# Mutating a nanobody against a bacterial RNA-binding protein

The target is a bacterial RNA-binding protein: MSDHKGQIVRATAGRDKEGIFCVMGVEKETGRLLLADGKRRRAAHPKAKKPRHVETLTQPDRPFDHPAIQKLKQGEPVSDRELRRALAAFKEGITLGER

The starting binder is a nanobody, numbered sequentially along its chain: EVQLLESGGGEVQPGGSLRLSCAASGFTISQYAMSWYRQAPGKQREWVSVILRNGNKHYAESVKGRFTISRDNAKNTLYLQMSSLRAEDTAVYYCAKLTIRGDRLFDYWGQGTLVTVKP

Here is the predicted structure of the unmutated complex.
Amino acid sequence: MSDHKGQIVRATAGRDKEGIFCVMGVEKETGRLLLADGKRRRAAHPKAKKPRHVETLTQPDRPFDHPAIQKLKQGEPVSDRELRRALAAFKEGITLGER
Amino acid sequence: EVQLLESGGGEVQPGGSLRLSCAASGFTISQYAMSWYRQAPGKQREWVSVILRNGNKHYAESVKGRFTISRDNAKNTLYLQMSSLRAEDTAVYYCAKLTIRGDRLFDYWGQGTLVTVKP
């Protein structure tokens, strides 16, 4: 069962290019990924993007280990704040900071 | 100055194996997520794999089970072990250092190394 929920992706096109998002779900009619980050794309109003316009950063069957991601995969609502915390934790896995 | 130098590419038969190396200088490889990308002629670049700072690894579905990303922090070198190679794996492979700037993810690429899987 691949539902893409909880995948962390980078947008590769459009206004959101280079942004990091969590997949909230899949739009049934189009197959588009519903993306939110709890900032520019709120959890309640995710942005639909074609799969070819994102790069995956986590495997769909081995999601990033974070309580908010686990809630999302279980079908529980996740707040903007929880999304921001999950993505911040993921970004710490990218870099400590450049100085 | 940040430098990434990929090596280990070459020609290989289908089903074969290669190990790619990426020697890094100008930064400490363990302080950043490192990734591999590839680009076949006339196609968009494709993410292949990432290793996060804590050692967690992720793979594109197309290579999962066949490729293994790893690093040697003492040598400041990133690796991609490729096995069960197929014609569609033919591409220039790039290693990349990942950074975050303004909530956006940026990558700095090396020169690339060519992998050709012969028919």
């Amino acid at each position: 069962m691949s539902d893409h929920k909880g995948q962390i992706v980078r947008a590769t096109a459009g206004r959101d290019k280079e942004g990091i998002f969590c997949v909230m779900g899949v739009e049934k009619e189009t197959g588009r990924l519903l993306l939110a980050d709890g900032k520019r794309r709120r959890a309640a109003h995710p942005k639909a993007k074609k799969p070819r316009h994102v790069e995956t950063l986590t495997q769909p069957d081995r999601p990033f280990d974070h309580p908010a991601i686990q809630k999302l995969k279980q079908g529980e609502p996740v707040s903007d704040r929880e999304l921001r915390r999950a993505l911040a934790a993921f970004k710490e896995g990218i870099t400590l900071g450049e100085r | 100055e940040v430098q990434l130098l990929e090596s280990g590419g070459g020609e290989v038969q289908p089903g074969g194996s290669l190990r790619l190396s990426c020697a890094a200088s100008g930064f400490t490889i363990s302080q950043y997520a490192m990734s591999w990308y590839r680009q076949a002629p006339g196609k968009q670049r494709e993410w292949v794999s990432v290793i996060l700072r804590n050692g967690n690894k992720h793979y594109a579905e197309s290579v999962k089970g066949r490729f293994t990303i790893s690093r040697d922090n003492a040598k400041n070198t990133l690796y991609l072990q490729m096995s069960s190679l197929r014609a569609e794996d033919t591409a220039v492979y790039y290693c990349a250092k990942l950074t975050i700037r303004g909530d956006r993810l940026f990558d700095y690429w090396g020169q690339g190394t060519l992998v050709t899987v012969k028919p």

All structures and effects described here are computed predictions, not measurements, and real binding may differ.

## 1. D103->T + L105->M

D103->T + L105->M in the binder is expected to lower affinity relative to the parent sequence, meaning the best design so far. In the parent's CDR3, D103 forms salt bridges with target K39 and K91, while L105 rests against target R10, I20 and I94. The variant has no reliably predicted pose. Losing the charge is a plausible cause, but either mutation could be responsible.

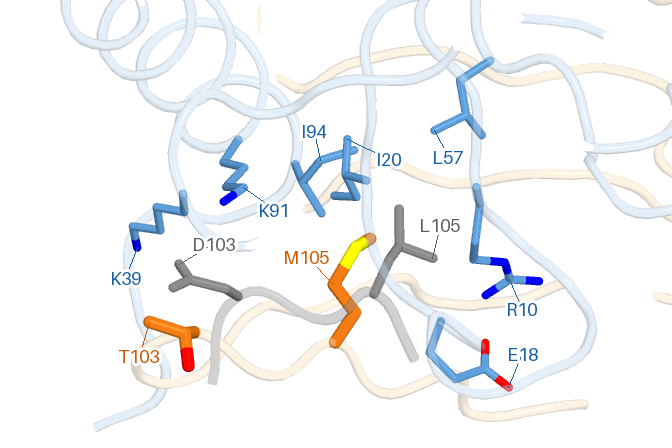
D103->T + L105->M overlaid on the parent pose near target R10, I20, K39 and K91, with old side chains gray, new ones orange and target residues blue. The close-ups each come from a single predicted structure, whose polar contacts are dashed; some don't hold up in repeat predictions, and the text doesn't count them.

## 2. R104->L + L105->H

With R104->L + L105->H, the binder's predicted hold on the target loosens sharply. Parent R104 lies against target E18, and the L105 backbone hydrogen-bonds to target R10 and E18. The variant cannot be placed with confidence. Polar histidine may suit the greasy patch at target I20 and I94 poorly, though its effect is not isolated.

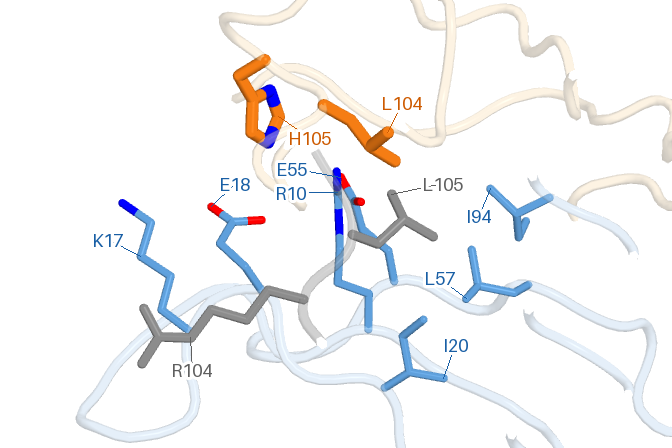
R104->L + L105->H overlaid on the parent pose near target R10, E18, I20 and I94.

## 3. Y59->L + L105->F

Consider Y59->L + L105->F. Relative to the parent sequence, predicted affinity is lowered. Binder position 59, in CDR2, only grazes the target in either form. F105 keeps leucine's packing partners and reaches target L57, but loses the backbone hydrogen bond to target R10. Binder K64 also loses its salt bridge with target D61. These losses may outweigh new contacts with target D61 and R62.

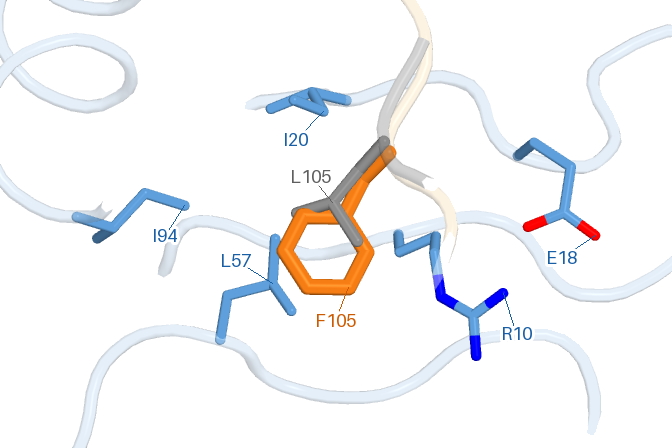
L105->F among target R10, E18, I20, L57 and I94.

## 4. A33->H + D103->V

Variant A33->H + D103->V is modelled as a severely compromised binder. In the parent's CDR1, A33 touches target I94 and shares a backbone hydrogen bond with it. No dependable pose emerges for the variant. Histidine may crowd this close approach, and valine cannot replace the salt bridges of binder D103.

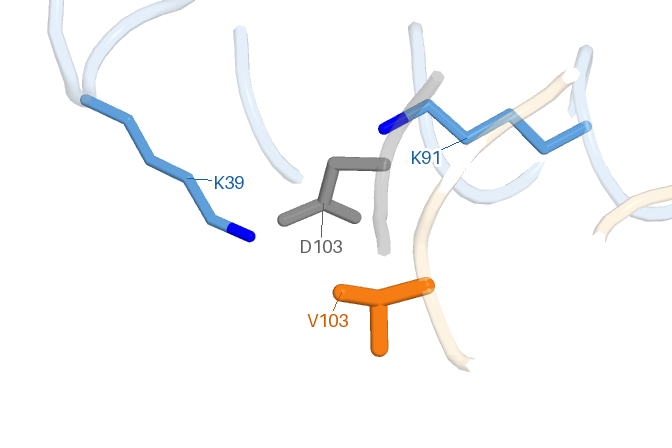
D103->V overlaid on the parent pose beside target K39 and K91.

## 5. L52->V

Under L52->V, predicted affinity for the target goes down. This CDR2 side chain trades contact with target G93 for contact with I94. Valine is shorter and branches nearer the backbone, so it may fill the space less well.

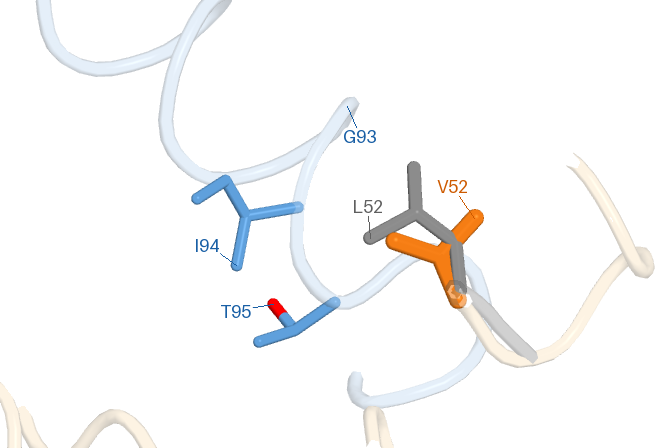
L52->V near target G93, I94 and T95, with the parent overlaid on the new pose.

## 6. Y32->P + T99->G

If Y32->P + T99->G were made, binding would be expected to suffer greatly. Parent Y32 in CDR1 contacts target T95 and E98, and T99 in CDR3 also meets target E98. The variant's placement is uncertain. Both mutations remove packing surface, and rigid proline and flexible glycine may also disturb the loops.

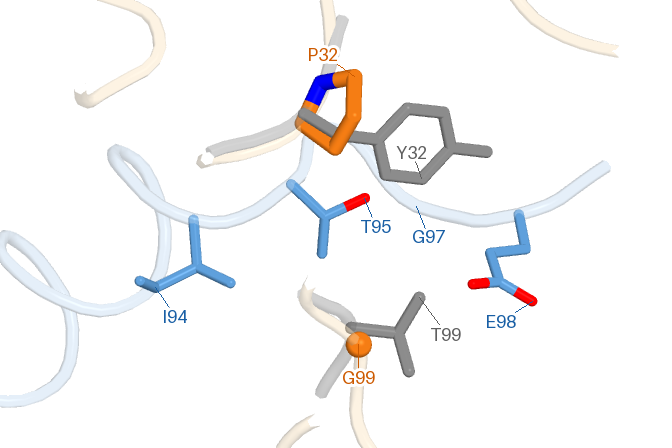
Y32->P + T99->G overlaid on the parent pose near target T95 and E98.

## 7. A33->Y

A33->Y in the binder is expected to lower affinity drastically. Where alanine sits snugly against target I94, tyrosine yields no trustworthy pose. This single mutation suggests that binder position 33 lacks room for a ring, which also fits the histidine in variant 4.

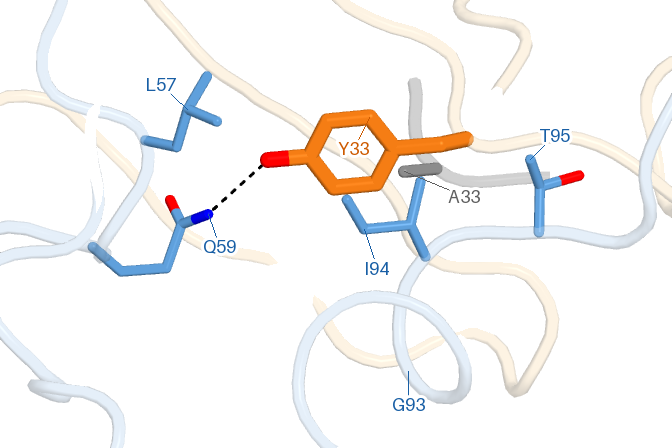
A33->Y near target L57, G93, I94 and T95.

## 8. Y32->T + T99->N

With Y32->T + T99->N, the modelled hold on the target loosens greatly. The parent's contacts with target T95 and E98 are again at stake, and no pose is well supported. Since this happens without proline or glycine, lost aromatic packing is a possible shared cause, although the mutation at binder position 99 may contribute.

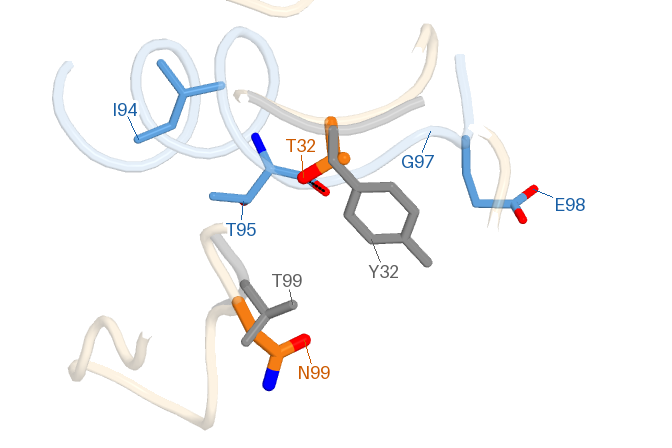
Y32->T + T99->N near target T95, G97 and E98.

## 9. I100->W

Consider I100->W. Computed affinity falls below that of the parent sequence. In CDR3, I100 nestles against target K91, I94 and T95, whereas the tryptophan variant has no convincing placement. Both side chains are hydrophobic, so bulk is the likelier problem.

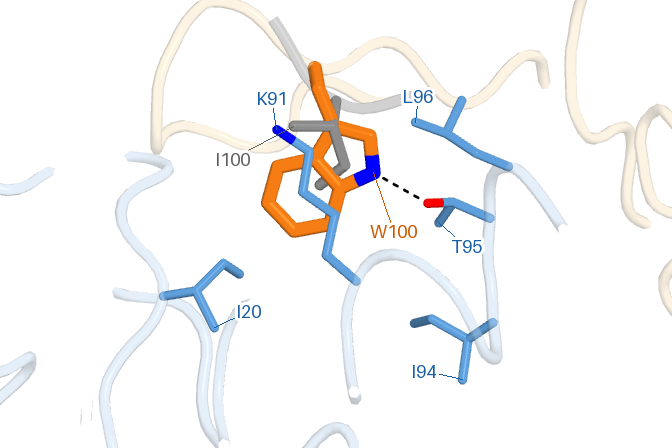
I100->W near target K91, I94 and T95.

## 10. L52->N

Variant L52->N is predicted to be a compromised binder. Leucine lies against target G93, but the asparagine variant's contacts cannot be assigned reliably. Together with the valine result, this suggests that the site prefers both leucine's reach and its nonpolar surface.

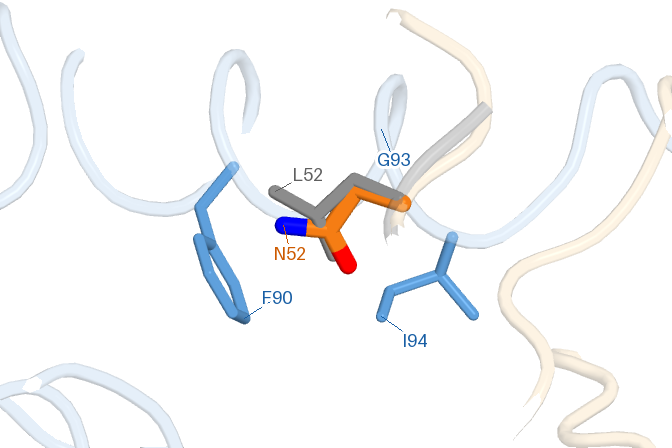
L52->N overlaid on the parent pose near target F90, G93 and I94.

## 11. R53->L + L98->I

Under R53->L + L98->I, predicted affinity holds about steady. Parent R53 in CDR2 hydrogen-bonds to the backbone of target E92 and G93. In a shifted pose, L53 bonds through its backbone to target T95 and touches L96, while binder position 98 loses contact with target I94. New hydrogen bonds from binder N54 to target L96 and E98 may compensate. The parent sequence is kept.

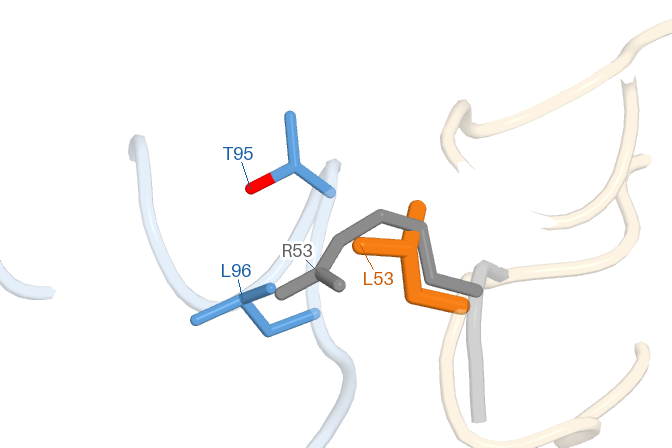
R53->L beside target T95 and L96, with the parent overlaid on the new pose.

## 12. D107->E

If D107->E were made, binding would be expected to weaken. This CDR3 residue keeps its salt bridge with target R10, but the longer side chain brings its negative charge near target E18 and E55, probably causing repulsion. Binder R45 also loses both a salt bridge with target E55 and an unfavorable approach to R10.

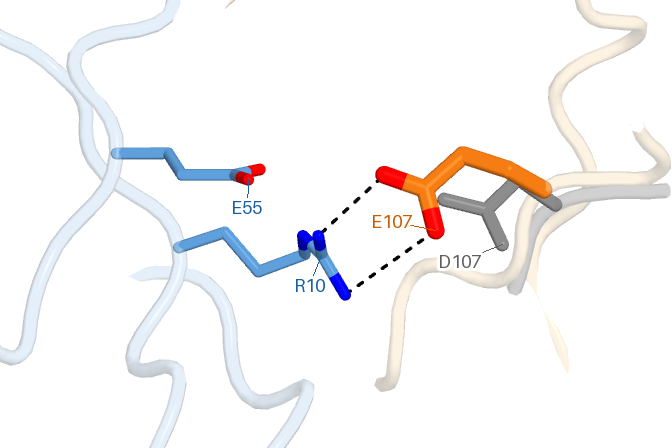
D107->E beside target R10 and E55.

## 13. H58->A

H58->A in the binder is expected to raise affinity substantially. In CDR2, histidine contacts only target T58, whereas alanine meets T56, T58 and Q59. Elsewhere, binder Q31 gains a backbone hydrogen bond with target L96, and framework Y37 bonds to target E55, although binder R45 and K64 lose their salt bridges. Removing the ring may let the two surfaces settle closer together. This variant becomes the parent sequence.

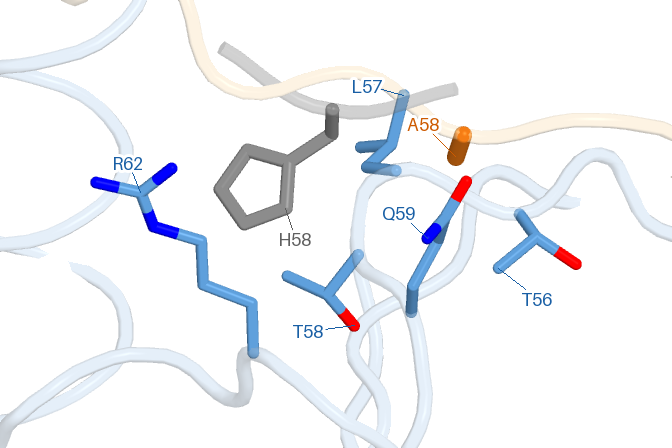
H58->A beside target T56, T58 and Q59.

## 14. T99->V + R104->K

With T99->V + R104->K, the predicted hold on the target tightens. Valine replaces threonine's hydroxyl with a methyl, keeping contact with target E98 and adding G97. Lysine still lies against target E18, without arginine's approach to the like-charged target R40 seen in the starting design, though that approach is already absent from the parent. The extra packing may explain the gain, but neither mutation is tested alone. Both are carried forward.

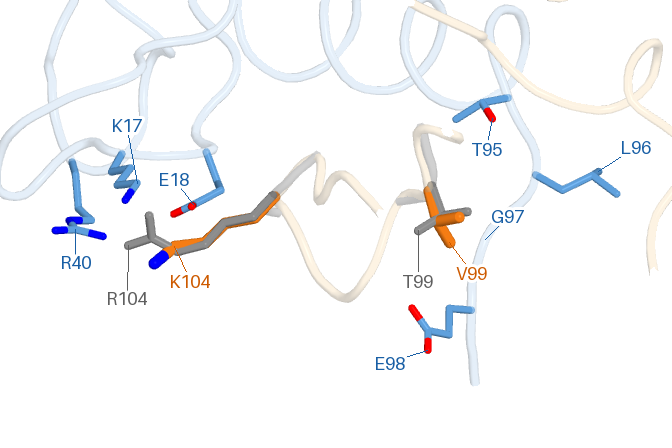
T99->V + R104->K near target E18, R40, G97 and E98.

## 15. V99->I

Consider V99->I. Relative to the parent sequence, expected affinity is neither clearly raised nor lowered. Isoleucine keeps the contact with target E98 but not G97, suggesting that the G97 contact is dispensable and that either branched side chain fits. Valine stays.

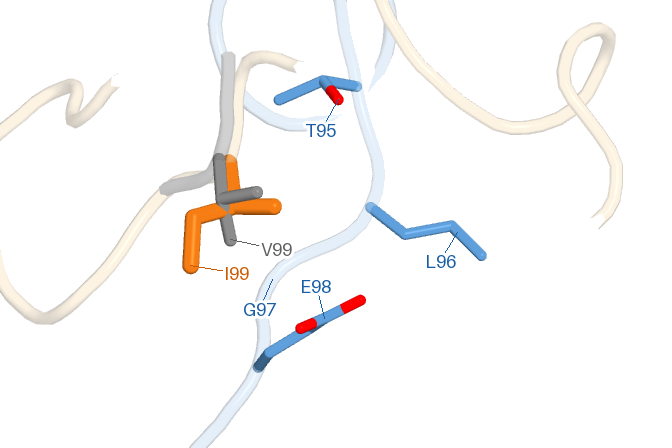
V99->I beside target G97 and E98.

## 16. L52->I + D103->L

Variant L52->I + D103->L is modelled as a much weaker binder. In the current parent, L52 touches target F90 and I94, and isoleucine retains only I94. Binder position 103 still touches target K39 but loses the salt bridge. Every variant that removes this aspartate fares worse, which suggests that its charge matters, though each carries a second mutation.

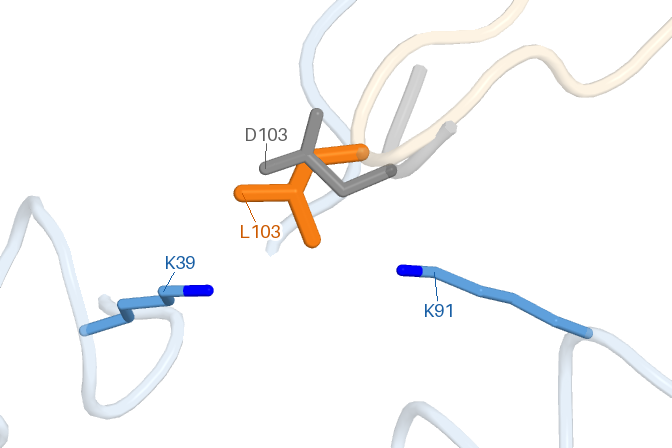
D103->L beside target K39 and K91.

## 17. I100->L + F106->Y

Under I100->L + F106->Y, predicted affinity goes up. Binder L100 keeps the packing against target K91 and the backbone hydrogen bonds with L96 and E98, but no longer touches T95. Binder Y106 rests against target E18, as phenylalanine does. The contacts do not explain the gain. Both mutations are carried forward.

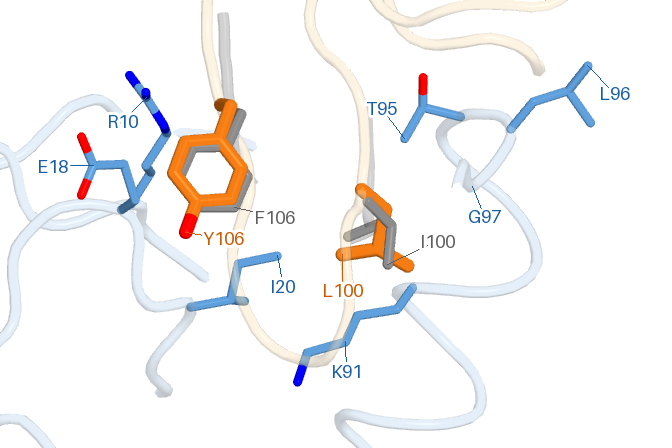
I100->L + F106->Y near target E18, K91, T95 and L96.

## What this target wants from a binder

The best design carries H58->A + T99->V + I100->L + R104->K + F106->Y. Its interface is modelled with confidence, and it is predicted to bind far better than the start.

Its sequence is: EVQLLESGGGEVQPGGSLRLSCAASGFTISQYAMSWYRQAPGKQREWVSVILRNGNKAYAESVKGRFTISRDNAKNTLYLQMSSLRAEDTAVYYCAKLVLRGDKLYDYWGQGTLVTVKP

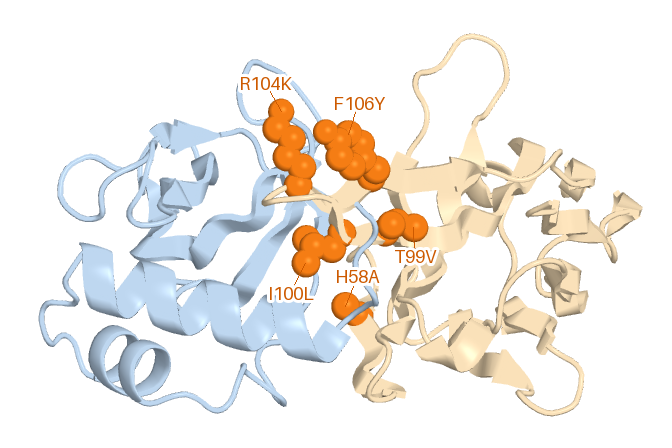
The final complex, with the target pale blue, the binder pale orange and side chains that differ from the start as orange spheres.

The predictions favor a binder that grips target I94 to E98 through backbone hydrogen bonds from its positions 31, 33, 53, 98 and 100. They favor small side chains where the surfaces come close: alanine at binder position 33, and alanine at 58, facing target T56 and Q59, which gives the largest gain.

Medium-sized hydrophobic side chains suit the binder's packing positions, with leucine at 52, 100 and 105 and valine or isoleucine at 99. The preferred acids are aspartate at 103, for target K39 and K91, and aspartate at 107, for target R10. Binder K104 and Y106 both lie against target E18, though they, like L100, are supported only as members of pairs.

In the binder, the predictions argue against large rings at 33 and 100, histidine at 58, a shorter or polar residue at 52, and a longer acid at 107. Less directly, the paired mutations caution against replacing Y32, D103 or L105.